Changes to a nanobody against a chagasin domain protein

The starting design was a 113-residue nanobody set against the strands and neighbouring loops of a proteinase inhibitor I42 chagasin domain-containing protein from Methanomicrobiales. All structures and outcomes were computed, with nothing measured in a laboratory.

Target: MAILLAACILGAGCVTPEQEPGEYQFNETDSGRTVPLVEGSTIVIRLEENPTTGYLWNATVSGGLEIVDDRFEPSDTSGQLVGSGGIREWTLKAVERGDAAFAAVYHRPWEPVTGTEETFTMAFTIE

Starting nanobody: QVQLQESGGGLVQPGGSLRLSCAASGTILFLFDFGWYRQAPGKERELVASIQLVPTTNYAESVEGRFTISRDNVKNTLYLQMNSLKPEDTAMYYCRDFYGGSWGQGTQVTVSS

This is the structural model for those sequences.
């Protein structure tokens, strides 16, 4: 099997190392997924957020992930639409091999988290 | 950043009870799968109880029916109620998420007659 490690070999157990650090983008529809990726990869998570309601995503990570950027993109840059909200965007870096996770809760920051709030979670296997 | 502080351990007679606490900061406890682990001298750490986001709980066979894991989301605190304690439950107890955050100092439970 060794001579075909770079090209798929015939038979069971063909393993091709094809993953390189990449850029991944996710949104609400990806909540609950587990995604394999390579150390050094960049992960962008984009969630709808309407701060005019007082609600914000409060995000945290575990394992070998770092949040390296957090920004808000308004949907209406013209100022014509009141209360239109936008997108909260996090940029993460996979910095250590192993299991890792990103999770966020959608709540008003002055209210305690009770466990009934809208959530977003993703897991990663960092190789 | 993330800090987990275990407490509530102590010396107890066989058949006794203890409640362990794990106060969390820098994270939101209910967002991750968390567990209680224990390590007896000369042994590897083992998972004894876990709790998930949808509050599904799991237990090691050696503690099932005697231990109960729970959490208080408002206080951001994880609990382990330990009943009918046995000498073999003697260990350092730790809380941790499944994604490999740092281990805390733990809290010692000693069951001795």
């Amino acid at each position: 099997m060794a001579i075909l490690l770079a090209a798929c070999i015939l038979g069971a157990g063909c393993v091709t190392p094809e993953q390189e650090p990449g850029e991944y983008q996710f949104n609400e529809t990806d909540s609950g997924r587990t995604v394999p990726l390579v150390e050094g990869s960049t992960i962008v998570i984009r969630l709808e957020e309407n701060p005019t309601t007082g609600y914000l995503w409060n995000a945290t990570v575990s394992g070998g992930l770092e949040i390296v950027d957090d920004r808000f993109e308004p949907s209406d840059t013209s100022g014509q639409l009141v209360g239109s909200g936008g997108i909260r965007e996090w940029t993460l870096k996979a910095v250590e091999r192993g299991d890792a996770a990103f999770a966020a809760v959608y709540h008003r920051p002055w209210e305690p988290v009770t466990g009934t709030e809208e959530t977003f979670t993703m897991a990663f296997t960092i190789e | 950043q993330v800090q987990l502080q275990e407490s509530g351990g102590g010396l107890v007679q066989p058949g006794g009870s203890l409640r362990l606490s794990c106060a969390a900061s820098g994270t939101i406890l209910f967002l991750f799968d968390f567990g209680w682990y224990r390590q007896a001298p000369g042994k590897e750490r083992e998972l004894v109880a876990s709790i998930q986001l949808v509050p599904t709980t799991n237990y090691a066979e050696s503690v099932e029916g005697r231990f109960t894991i729970s959490r208080d989301n408002v206080k951001n605190t994880l609990y382990l109620q330990m009943n009918s304690l046995k000498p073999e439950d003697t260990a350092m107890y730790y809380c941790r998420d499944f994604y490999g955050g740092s281990w805390g100092q733990g809290t010692q439970v000693t069951v001795s007659s």

Numbering runs sequentially along each chain, without an antibody scheme. The binder's CDR1 supplied a hydrophobic cluster, with I28, F30, L31 and F32 lying across a target surface that included N58, T60, A103, V105 and T119. In CDR3, D97 hydrogen-bonded to target S62, and Y99 rested against target S62, D99, A100 and A101. Framework residues N73 and V74 met the target loop at T114, where N73 made a hydrogen bond to the backbone.

1. The first mutant changed T to I at position 27, F to L at position 30 and G to R at position 101. T27 had grazed target T60, F30 had covered target V105, V113, G115 and T119, and G101 had no stable partner. In silico, the combination raised affinity, and it became the running best. R101 lay against target G63 and formed a salt bridge with target E96, I27 brushed target T60 and S62, and I28 gained target T60. L30 kept only V113 and G115, while N73 lost hold of target T114. The new charge pair may have outweighed those losses, but no change was tested alone.

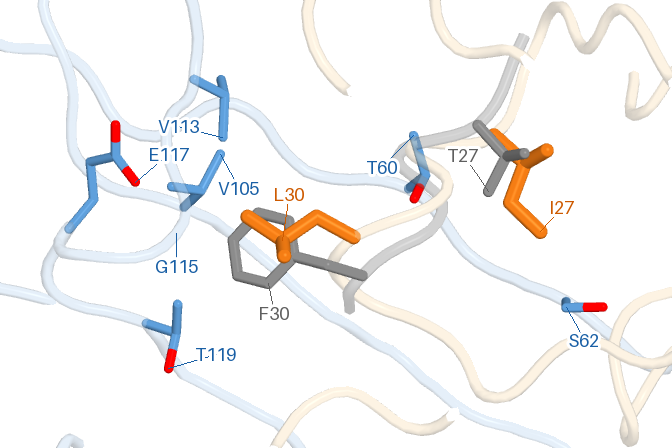
F to L at 30 and T to I at 27, with old side chains gray, new ones orange and target residues, including T60, V105 and V113, blue. Only one of the repeated predictions is pictured each time, with dashes for its possible hydrogen bonds; the description keeps to bonds found in a majority of the models.

2. Next came Y to W at position 99. In the running best, Y99 lay on target S62, D99, A100 and A101 and shared a backbone hydrogen bond with target G63. The takeaway was that predicted binding deteriorated. Tryptophan kept all the same partners, so the contacts did not explain the drop. Its larger ring may have fitted these small residues less comfortably.

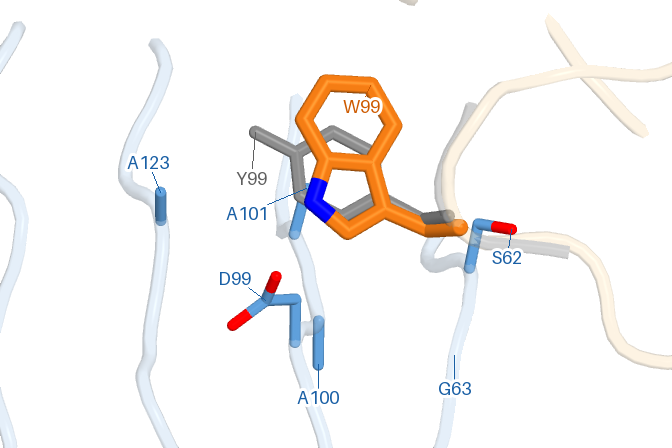
Y to W at 99, with target S62, G63, D99, A100 and A101.

3. This mutant combined I to Y at position 28, D to G at position 97 and Y to F at position 99. I28 had touched target N58 and T60, while D97 and Y99 both engaged target S62. In the modelled complex, the variant bound far less favorably than the running best, and its placement was too uncertain to read contacts from. Glycine could not replace the aspartate's side-chain hydrogen bond, though the new tyrosine or the missing hydroxyl at 99 might also have mattered.

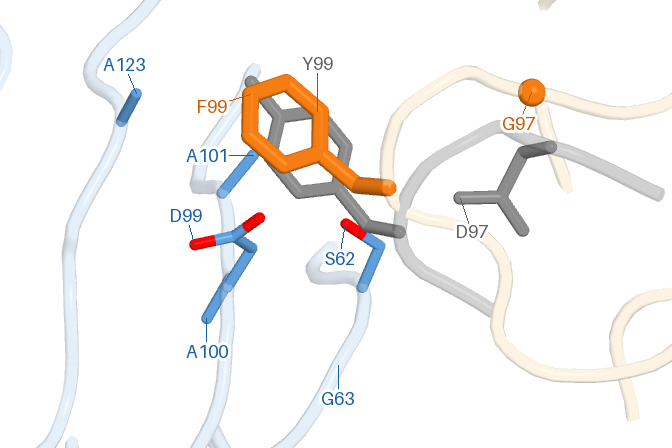
Y to F at 99 and D to G at 97, near target S62, G63 and A101.

4. The changes were F to Q at position 32, Y to L at position 99 and G to W at position 100. F32 had covered target T60, V61, S62 and A103, Y99 the adjoining patch, and G100 had just reached target S62. As a result of the three, much of the predicted affinity was lost, and no reliable arrangement emerged. Removing both rings around S62 probably cost packing, and tryptophan may have strained the CDR3 loop.

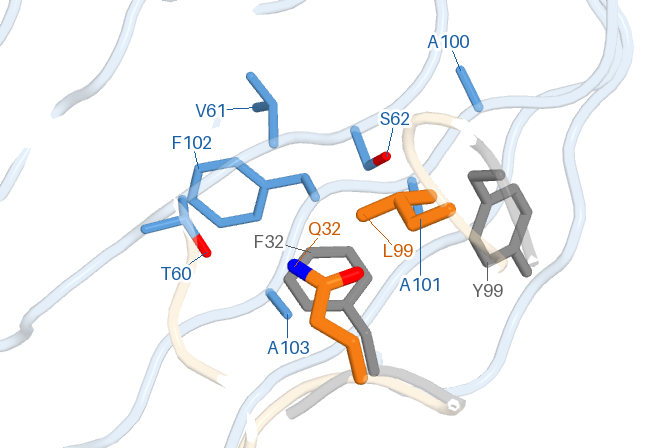
Y to L at 99 and F to Q at 32, laid onto the earlier pose beside target T60, S62 and A103.

5. Here the changes were I to W at position 28, D to L at position 97 and Y to L at position 99, affecting the contacts with target N58 and T60, the hydrogen bond to target S62 and the ring over target A100 and A101. The prediction classed this mutant as strongly affinity-reducing, and its docking was unresolved. Leucine has no polar group to offer a serine, and tryptophan may have been too bulky at 28, but their shares could not be separated.

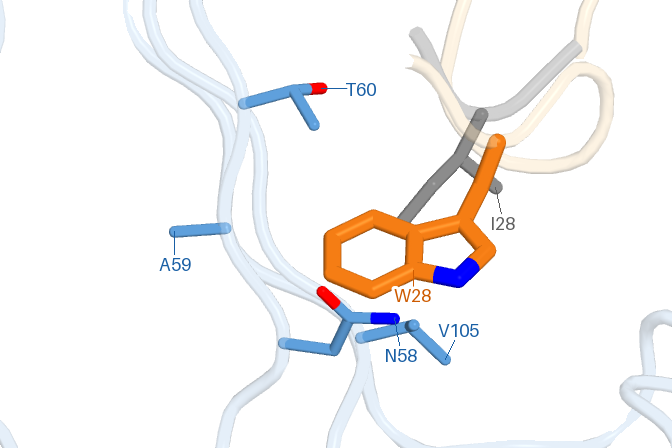
I to W at 28, laid onto the earlier pose near target N58, T60 and V105.

6. A single change, L to K at position 30, replaced a side chain resting on target V113 and G115. In this model, lysine appeared to leave the binder far worse at binding, with no dependable placement on the target. The likely reason was the cost of drawing a charged group out of water onto a largely nonpolar patch.

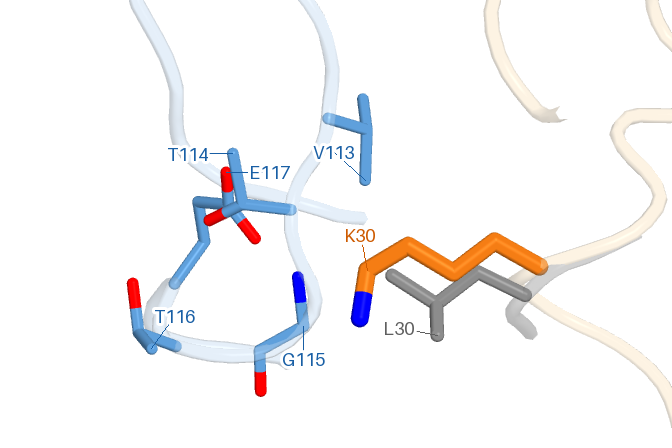
L to K at 30, beside target V113, G115 and E117.

7. This mutant carried L to G at position 31, F to Y at position 32 and G to T at position 100. L31 had sat on target A103, A104, V105 and T119, with F32 alongside on target T60 to S62 and A103, and G100 at the edge of S62. In silico, affinity fell steeply, and the complex could not be placed with confidence. Stripping away the leucine presumably left a hydrophobic gap, although either other change could have contributed.

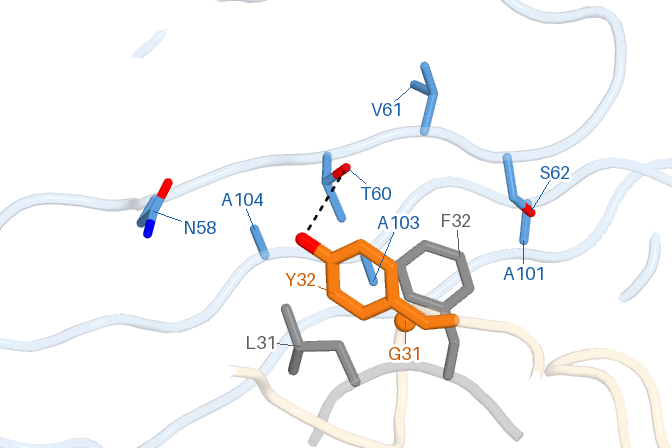
F to Y at 32 and L to G at 31, with target T60, S62, A103 and A104.

8. The change was I to M at position 27, where isoleucine lightly touched target T60 and S62. The computed verdict was weaker binding. Methionine only skimmed T60, and the neighbouring binder residue I28 lost its own contact with that threonine. The stiffer, branched isoleucine may have helped hold CDR1 in position despite touching little itself.

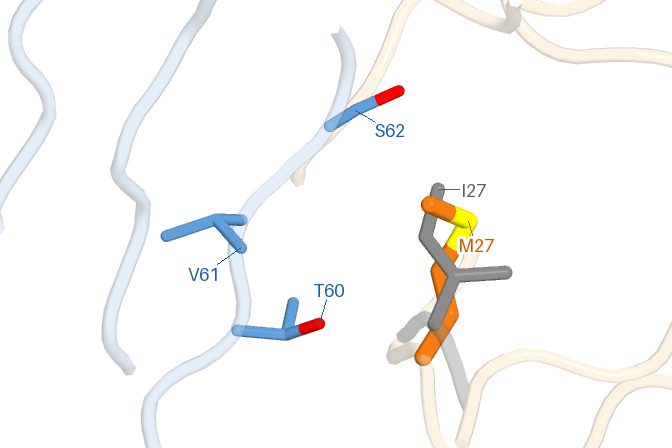
I to M at 27, near target T60, V61 and S62.

9. This mutant changed L to F at position 30, restoring the starting residue where leucine touched target V113 and G115. In the modelled complex, it bound more favorably and became the running best, with I27 and R101 carried forward. Phenylalanine again reached target V105 and T119 as well, and binder N73 recovered its hydrogen bond to the backbone of target T114. The broad ring apparently bridged strands and loop in a way leucine could not. This suggested that the first mutant's gain had come from I27, R101 or both.

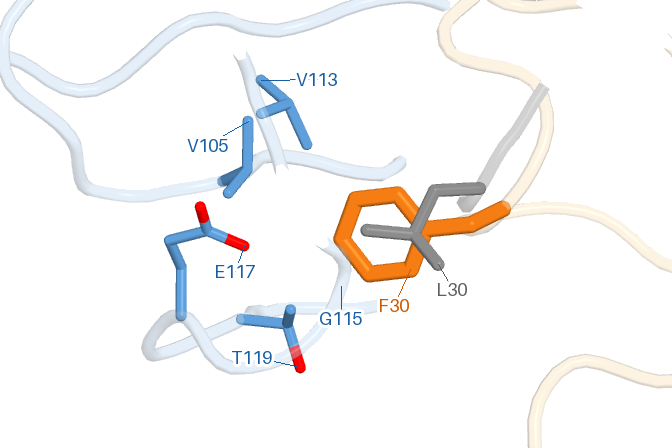
L to F at 30, among target V105, V113, G115 and T119.

10. The changes were F to T at position 30, L to N at position 31 and R to E at position 101. F30 and L31 had shared the patch around target V105 and T119, while R101 paired with target E96 and hydrogen-bonded to the backbone of target G63. Predicted affinity dropped sharply as a result, and no trustworthy geometry remained. Smaller polar residues probably covered the patch poorly, and a glutamate would be expected to repel E96.

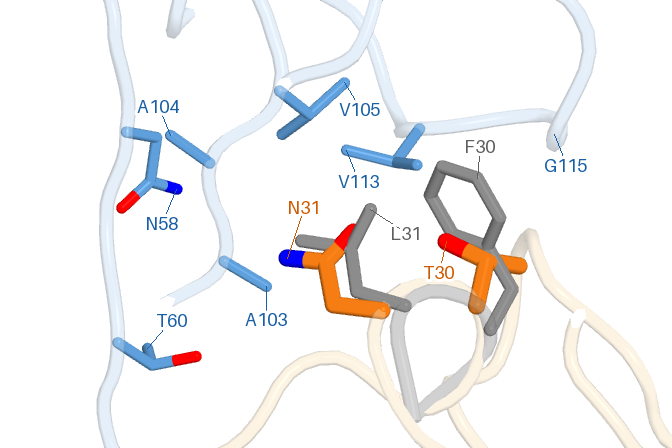
L to N at 31 and F to T at 30, laid onto the earlier pose by target A103, V105 and V113.

11. This mutant combined I to G at position 28, Y to D at position 99 and R to K at position 101. The old residues had touched, respectively, target N58 and T60, target S62 and D99 to A101, and target G63 and E96. It was classed as strongly affinity-reducing in the prediction, which left the binder's position uncertain. Two packing side chains were gone, and an acid would have faced the target's D99. Lysine kept the positive charge, but could not be judged in this company.

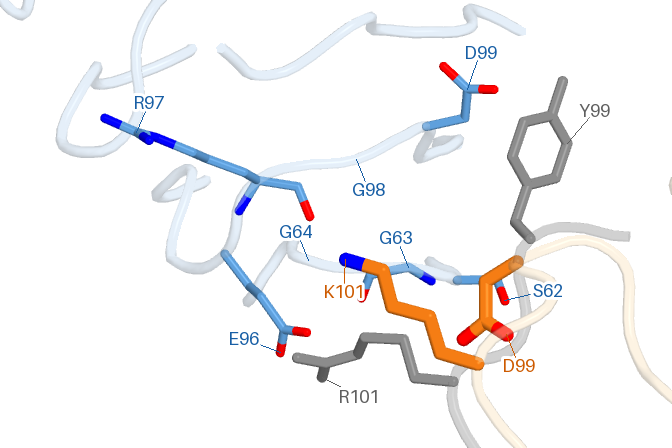
Y to D at 99 and R to K at 101, laid onto the earlier pose near target S62, E96 and D99.

12. Three adjacent changes followed: F to Y at position 30, L to M at position 31 and F to Y at position 32. Together the old residues had covered the target from T60 across A103 and V105 to V113. In this model, the binder appeared much worse at binding and found no convincing seat. Each change was conservative, so the cluster may have had little room for added hydroxyls or a differently shaped aliphatic chain.

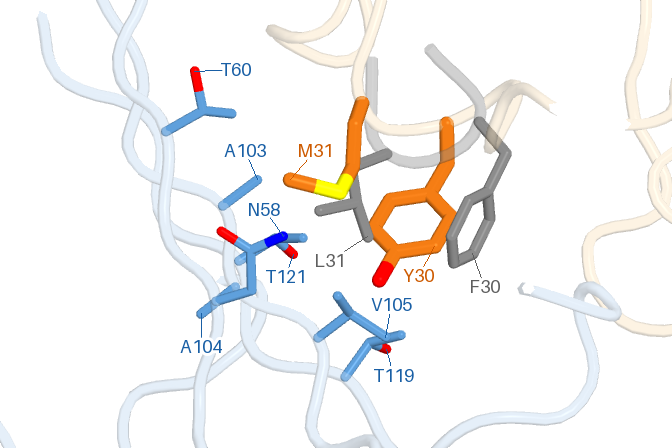
L to M at 31 and F to Y at 30, with target A103, V105 and T119.

13. The sole change was G to N at position 100, where glycine made only a glancing contact with target S62. In silico, it lowered affinity greatly. Asparagine touched S62 just as lightly, so the contacts offered no explanation. CDR3 may have relied on glycine's compactness or backbone freedom to position Y99 and R101.

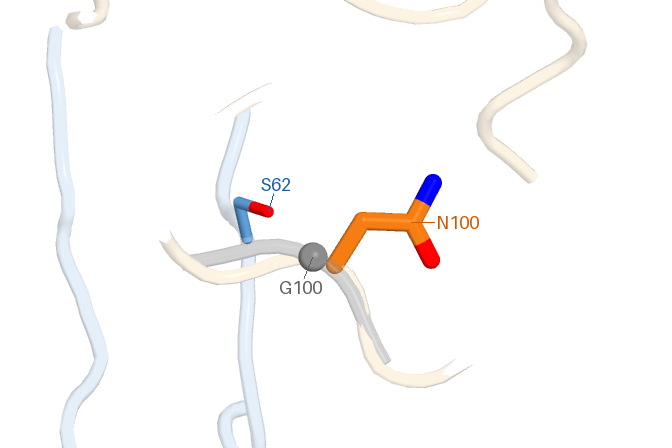
G to N at 100, beside target S62.

14. This mutant changed F to N at position 30, F to M at position 32 and Y to L at position 99. Those rings had covered the target around V105, V61 and A100, respectively. The upshot was a severe decline in predicted binding, without a well-defined complex. Losing all three flat surfaces probably removed much of the packing, though no one loss could be blamed.

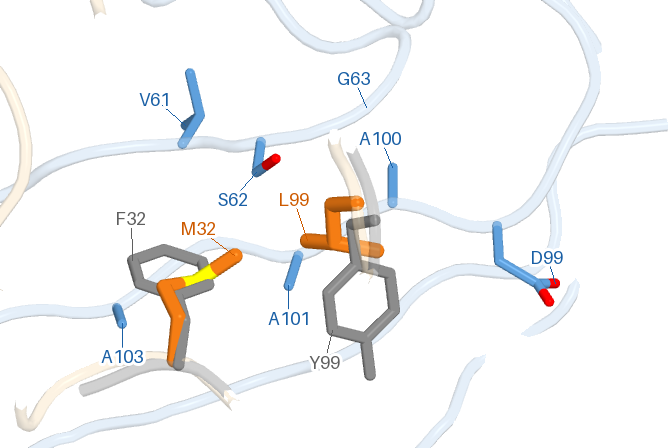
Y to L at 99 and F to M at 32, laid onto the earlier pose near target V61, S62 and A101.

15. The change was F to Q at position 30, replacing the ring on target V105, V113, G115 and T119. The modelled variant bound less favorably than the running best. Glutamine kept V113 and hydrogen-bonded to the backbone of G115, but V105 and T119 were lost, as was the bond from binder N73 to target T114. The new polar contact apparently did not repay those losses, although a neutral amide seemed easier to accommodate than lysine's charge.

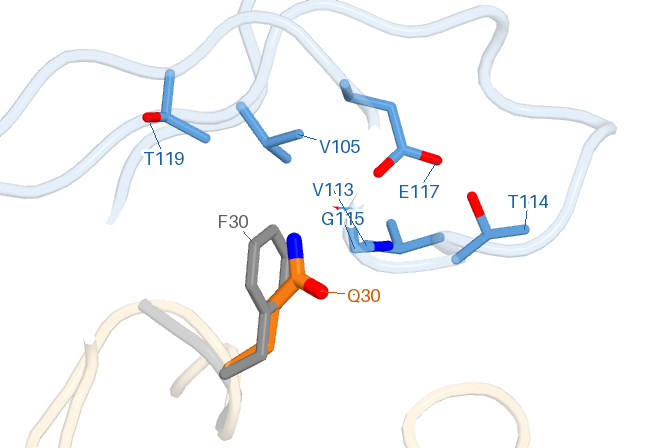
F to Q at 30, with target V105, V113, G115 and T119.

16. This mutant changed G to V at position 100, on the fringe of target S62. Some predicted affinity was lost as a result. Valine still only grazed S62, and again the contacts did not account for the effect. With both a polar and a nonpolar replacement falling short, the loop seemed to prefer no side chain here, though why valine cost less than asparagine was unclear.

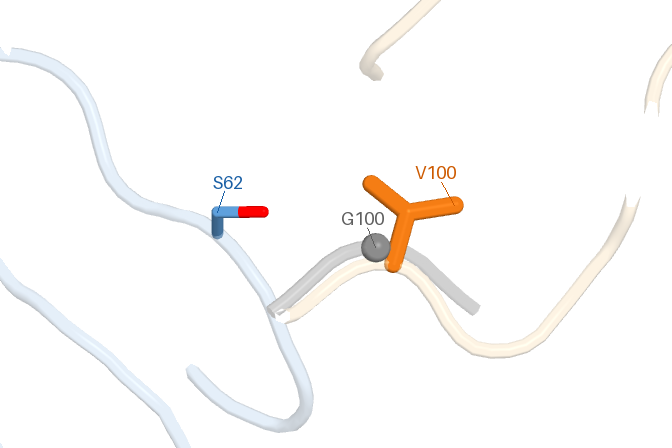
G to V at 100, beside target S62.

17. The changes were G to L at position 26, L to D at position 53 in CDR2, and G to F at position 100. The old residues had lightly touched target T60, T121 and S62, respectively. The computed classification was strongly affinity-reducing, and the binder's orientation was left in doubt. Replacing G100 had been costly on its own, but losing a second loop glycine or adding a charge at 53 may also have hurt.

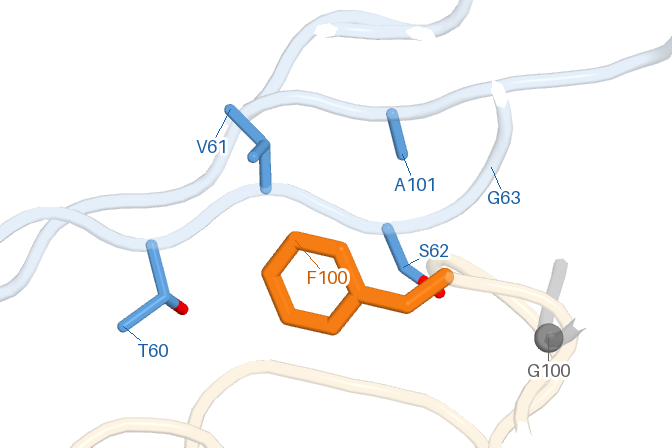
G to F at 100, laid onto the earlier pose near target S62, G63 and A101.

The best design overall was mutant 9, which differed from the start by T to I at position 27 and G to R at position 101. It was predicted to bind far better than the start, although its interface was modelled with only moderate confidence.

Final nanobody: QVQLQESGGGLVQPGGSLRLSCAASGIILFLFDFGWYRQAPGKERELVASIQLVPTTNYAESVEGRFTISRDNVKNTLYLQMNSLKPEDTAMYYCRDFYGRSWGQGTQVTVSS

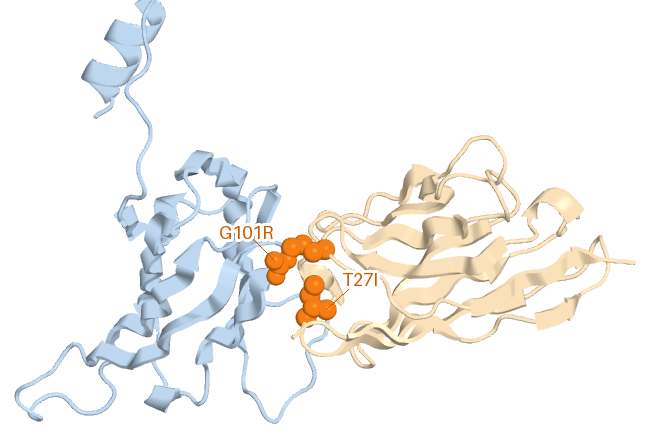
The final complex, with the target pale blue, the binder pale orange and side chains that differ from the start as orange spheres.

On this target, the predictions favored a hydrophobic CDR1 spread across the strands. The clearest preference was for phenylalanine at binder position 30, spanning target V105, T119 and the V113 loop, with binder N73 bonded to target T114 nearby. Aliphatic I28 and L31 and aromatic F32 completed the cluster, although these were only replaced in combinations. At binder position 27, isoleucine did better than methionine.

In CDR3, the favored arrangement had D97 accepting a hydrogen bond from target S62, tyrosine rather than tryptophan at 99, glycine at 100, and a long, positive R101 reaching target E96. Neither D97 nor R101 was tested alone. The predictions argued against a smaller, polar or charged residue at 30, against adding a side chain at 100, and against replacing several of the main contact residues at once, even with similar ones.